Interviewer: How does a small protein grip a surface where exposed backbone, acidic loops and greasy side chains lie side by side? That is the problem posed by this site on a DapH/DapD/GlmU-related protein from the Terrabacteria group.

The target sequence is: MLDGAAITIGDDVLIGPKVGIYTPNHAFDLGERIAGACDAHPVTIGDGVWIAGGVTILPGVSIGAGSIIGAGSVVTRDVPAGVIAAGNPARVLRAITEADRTGYVAQH

The starting minibinder, 89 residues long, is: SLEELASTTLNVDGVEYEVTVYRRGDKLLLIIKNKETGDSMIGSRSLRFAPPSGRARQLFSRLAEAVESGDDDEARELLREFVRVMARQ

Designer: Every structure and outcome here is a computer prediction, and none is a measurement. The binder's fourth strand pairs with the target's backbone around Val13 and Ile15, while its helices cover the target's Leu14 and Trp50. Nearby loops on the target carry the acids Asp11, Asp12 and Asp47.

Interviewer: The starting design is our baseline. What happens with S44Y and Q89V?

Designer: Computed binding goes down. The binder's Ser44, on the fourth strand, hydrogen-bonds to the backbone of the target's Gly10, Asp12 and Val13, and its terminal Gln89 rests on the target's Trp50. The variant has no reliable placement. Tyrosine may be too large for the serine's spot, but either replacement could be responsible.

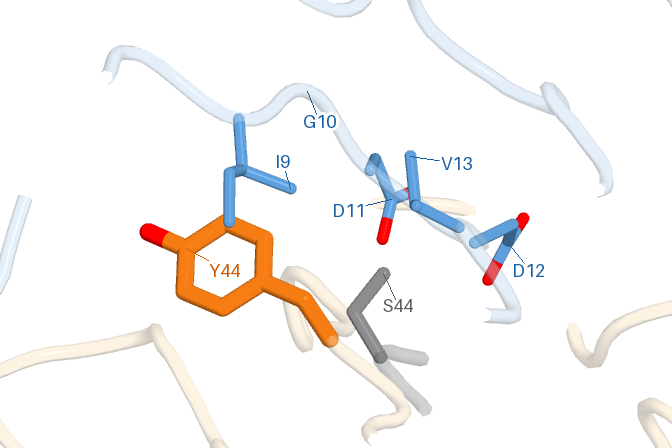
S44Y beside target residues Ile9 to Val13, with the old side chain gray, the new one orange and the target's residues blue. Here and below, any dashes link polar atoms that lie close in one sampled model; the discussion ignores those that don't recur across predictions.

Interviewer: And S44R alone?

Designer: That also sends computed binding down, and the complex is again uncertain. Arginine might seem suited to the acids nearby, but I infer that this position needs a short hydroxyl that can tuck against the target's backbone.

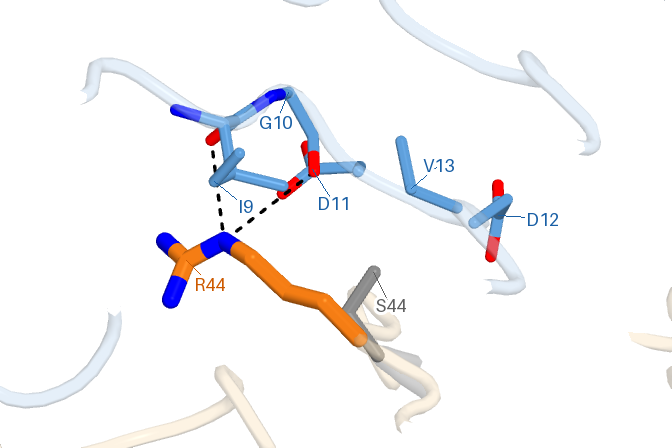
S44R with target residues Ile9 to Val13.

Interviewer: What about L29G, G43L and S53V together?

Designer: Computed binding falls sharply, with no dependable pose. The binder's Gly43, on the pairing strand, only grazes the target's Val13 and Leu14, so leucine may crowd them. Its Leu29, in the third strand, and Ser53, in a loop, have no lasting target contact, though glycine could weaken the binder's own sheet. These effects can't be separated.

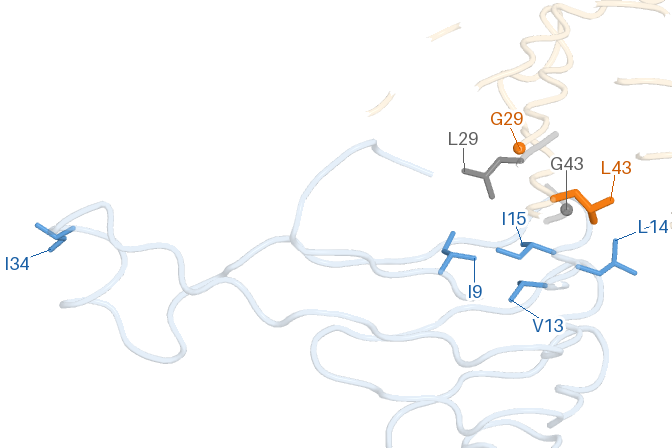
G43L and L29G near the target's Ile9, Val13, Leu14, Ile15 and Ile34.

Interviewer: The next round pairs M41R with F82N.

Designer: Down goes computed binding. In the baseline, the binder's Met41 lies on the target's Gly16 and Pro17, and Phe82, from its second helix, touches the target's Leu14. Both replacements put polar groups at nonpolar contacts, which may be why no clear arrangement emerges.

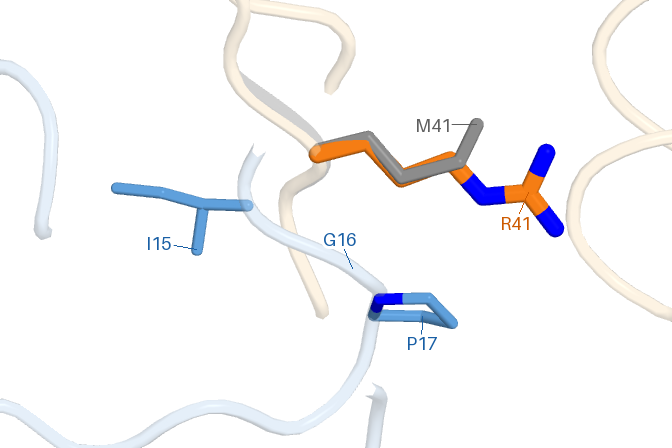
M41R beside the target's Ile15, Gly16 and Pro17.

Interviewer: How do L2M and A87M fare?

Designer: Computed binding goes up, and this becomes the baseline. Binder position 2, near the chain's start, makes no sustained contact before or after. In the second helix, Ala87 has none either, but Met87 reaches the target's Pro17. A flexible nonpolar chain against a proline ring is a plausible source of the gain, although neither replacement is tested alone.

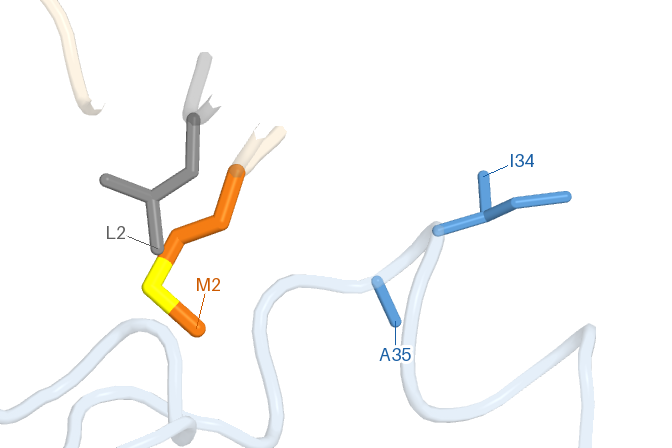
L2M with the target's Ile34 and Ala35.

Interviewer: What follows from S46T and F60Y?

Designer: A large drop in computed binding. On the fourth strand, the binder's Thr46 touches the target's Asp11 as serine does. In the first helix, Tyr60 meets the target's Leu14 as phenylalanine does. The binder's Pro52 loses its contact with the target's Asp12, but that hardly explains so large a fall.

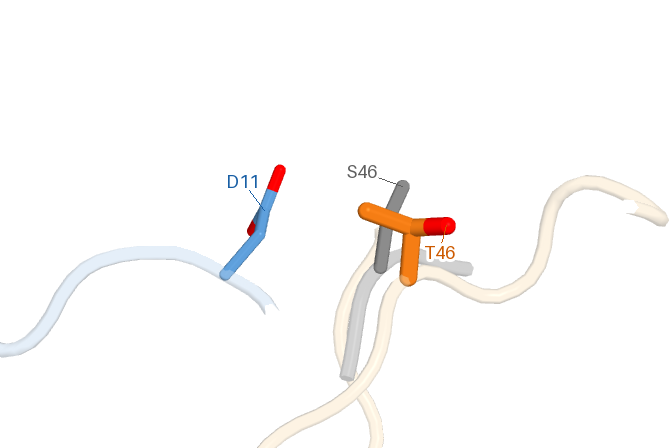
S46T next to the target's Asp11.

Interviewer: And S46N by itself?

Designer: This time computed binding goes up. The binder's Asn46 still lies against the target's Asp11 and now hydrogen-bonds to it, probably because the amide reaches farther than serine's hydroxyl. Next door, the binder's Arg45 gains a salt bridge with the target's Asp12. Asn46 joins the baseline.

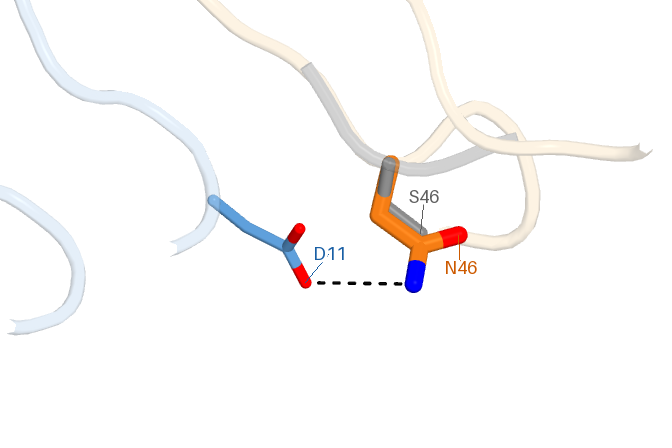
S46N next to the target's Asp11.

Interviewer: What do I42V and F82L do?

Designer: They bring computed binding down. The binder's Val42 keeps isoleucine's backbone pairing and packing with the target's Ile15, but its Leu82 loses phenylalanine's contact with the target's Leu14. The binder's Met86 also leaves Leu14, and its Arg45 bridge disappears. I suspect the smaller side chain at 82, without a separate test to confirm it.

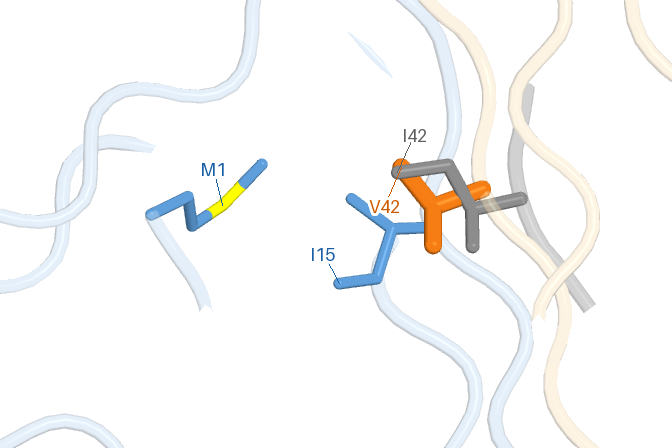
I42V with the target's Met1 and Ile15.

Interviewer: Now M41K, S44A and R45S.

Designer: Computed binding goes down steeply, and the binder has no trustworthy position. All three sit on its fourth strand. Lysine brings charge to the contact with the target's Gly16 and Pro17, alanine lacks the hydroxyl that meets the target's backbone, and serine can't form a salt bridge with the target's Asp12. Any of them could contribute.

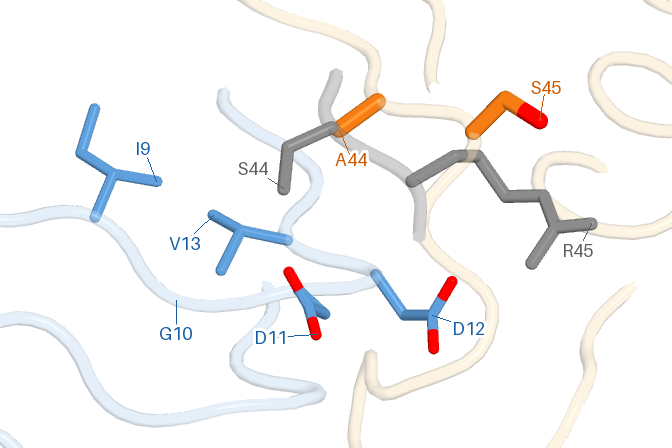
S44A and R45S by target residues Ile9 to Val13, with the variant laid onto the earlier design's pose.

Interviewer: Where does S53E leave things?

Designer: Computed binding stays about level. Neither serine nor glutamate at this binder loop position holds on to the target. The binder's Arg55 picks up packing and a backbone hydrogen bond with the target's terminal His108, with no evident benefit. The baseline keeps Ser53.

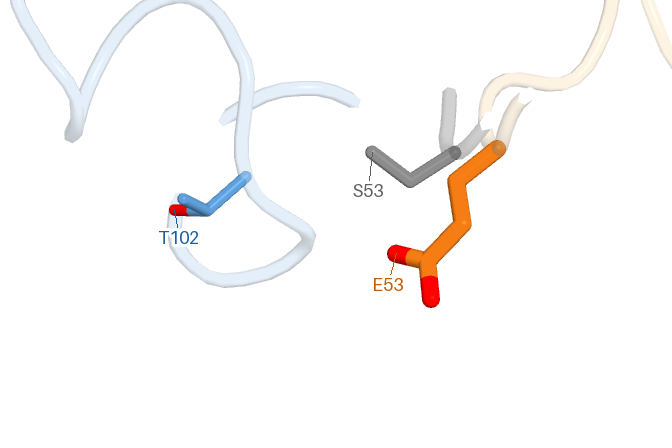
S53E with the target's Thr102.

Interviewer: What about two alanines, S40A and I42A?

Designer: There is little change in computed binding, so neither is adopted. Binder position 40, on the fourth strand, skims the target's Gly16, Pro17 and Lys18 either way, and as alanine also brushes Gly31. The binder's Ala42 gives up packing on the target's Ile15 but keeps the backbone hydrogen bond. That suggests the main chain matters most here, and fits my suspicion about F82L.

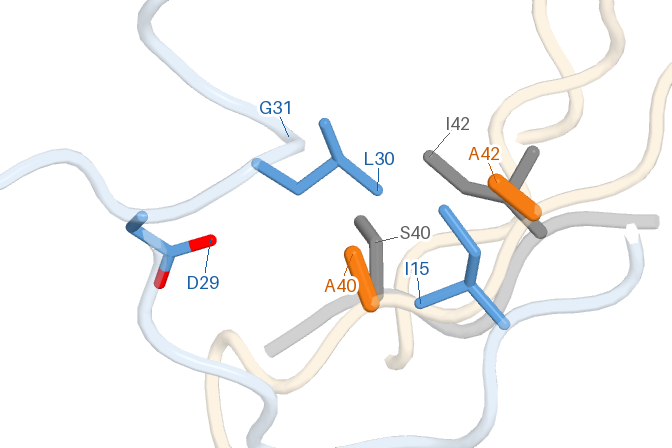
I42A and S40A with the target's Ile15, Asp29, Leu30 and Gly31.

Interviewer: And R45A on its own?

Designer: Computed binding goes down. The binder's Arg45 forms a salt bridge with the target's Asp12, whereas alanine scarcely reaches Asp11 or Asp12. With only one replacement, this is good evidence that the long, positive side chain contributes.

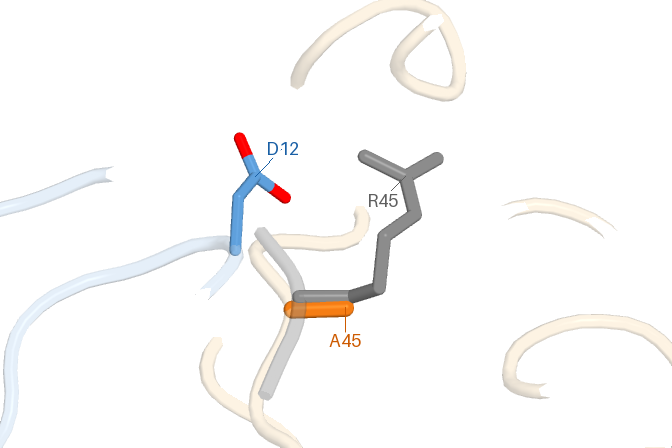
R45A beside the target's Asp12.

Interviewer: This round combines S44F and N46D.

Designer: The result is a steep fall in computed binding, with no settled complex. Phenylalanine removes the binder's Ser44 hydroxyl and adds bulk against the target's backbone. Aspartate swaps the Asn46 hydrogen-bond donor for a negative charge beside the target's Asp11. Crowding and repulsion are both plausible.

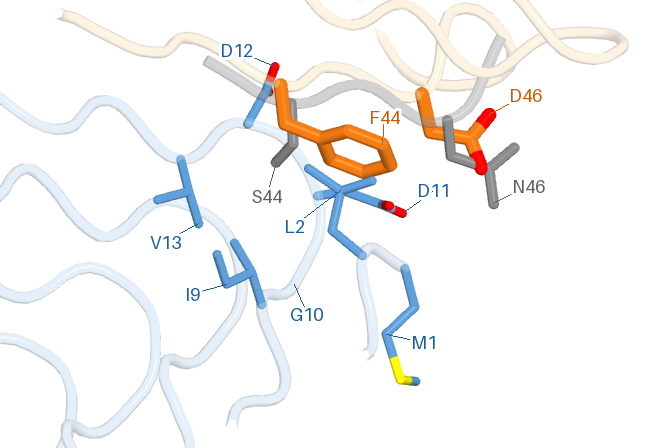
S44F and N46D with the target's Met1, Leu2 and Ile9 to Val13.

Interviewer: What comes of P52N and F60H?

Designer: Computed binding drops a long way, and the pose is unresolved. In the baseline, the binder's Pro52 rests against the target's Asp12, and its Phe60 against the target's Leu14. Losing proline may loosen the loop, while histidine is a more polar partner for leucine. Their shares are unknown.

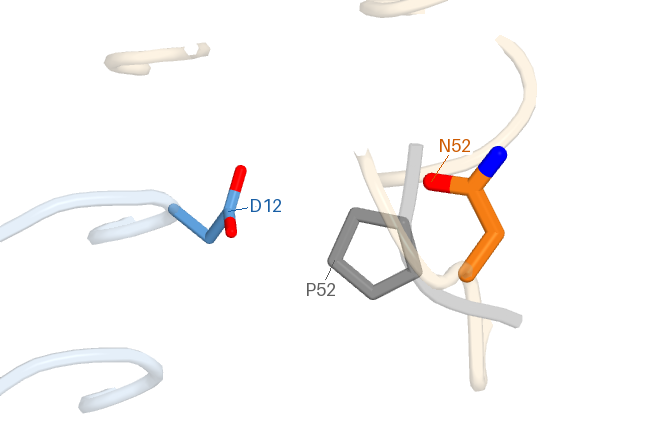
P52N near the target's Asp12, with the variant laid onto the earlier design's pose.

Interviewer: And P52T with M86D?

Designer: Again computed binding is far down. The binder's Thr52 loses proline's contact with the target's Asp12, and Asp86, in the second helix, loses methionine's contacts with the target's Leu14 and Trp50. The binder's Arg45, Phe82 and Met87 also lose their partners. A charge facing that greasy patch could dislodge the helix, though the loop change may matter too.

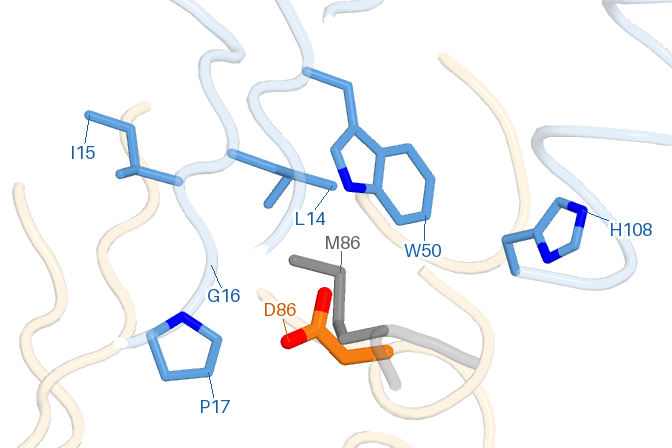
M86D with target residues Leu14 to Pro17, Trp50 and His108.

Interviewer: What happens with S7R, E36R and F49R?

Designer: Computed binding goes up, and all three enter the baseline. The binder's Phe49, in a loop, has no regular target contact, but Arg49 forms salt bridges with the target's Asp11 and Asp47. Binder positions 7, in the first strand, and 36, in a loop, make no persistent contact before or after. Arg49 is the likeliest explanation, although the more positive overall charge could also help.

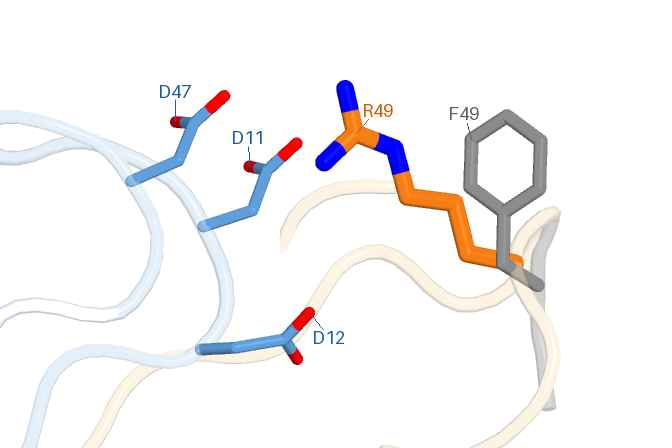
F49R with the target's Asp11, Asp12 and Asp47, with the old binder laid onto the new pose.

Interviewer: Which design is best overall?

Designer: That one, carrying L2M, S7R, E36R, S46N, F49R and A87M. Its computed binding is far above that of the start, and its interface is predicted with confidence.

Its sequence is: SMEELARTTLNVDGVEYEVTVYRRGDKLLLIIKNKRTGDSMIGSRNLRRAPPSGRARQLFSRLAEAVESGDDDEARELLREFVRVMMRQ

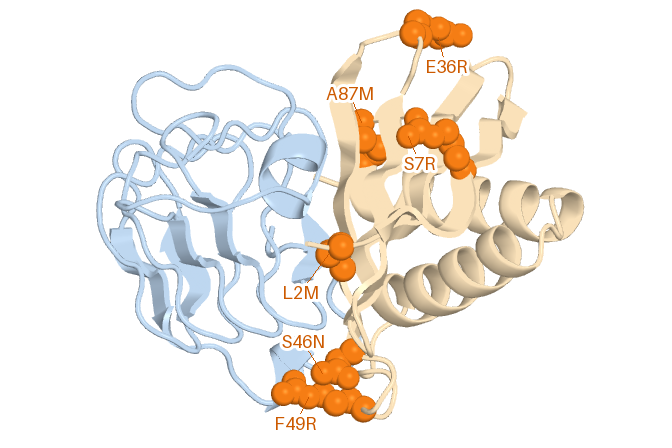
The whole final complex, with the target pale blue, the binder pale orange and the side chains that differ from the start as orange spheres.

Interviewer: So what does this target want from a binder?

Designer: The predictions favor a strand paired with its backbone, with a small serine at binder position 44 and glycine retained at 43. Position 42 appears to need its backbone more than its side chain.

Around the target's Asp11, Asp12 and Asp47, they favor positive charges and hydrogen-bond donors: the binder's Arg45, Asn46 and Arg49. The binder's Lys27 also pairs with Asp11, and its Arg57 bonds to the target's backbone, while its Asp39 meets the target's Lys18, though these three are never varied.

They also favor sizeable nonpolar side chains, with the binder's Phe60, Phe82 and Met86 over the target's Leu14, Met86 also on Trp50, and Met41 and Met87 on Pro17. They argue against bulk at 44 and against shortening Arg45. Less certainly, since the evidence comes from combined replacements, they argue against losing Pro52, placing an acid at 46, or putting polar groups on the nonpolar contacts.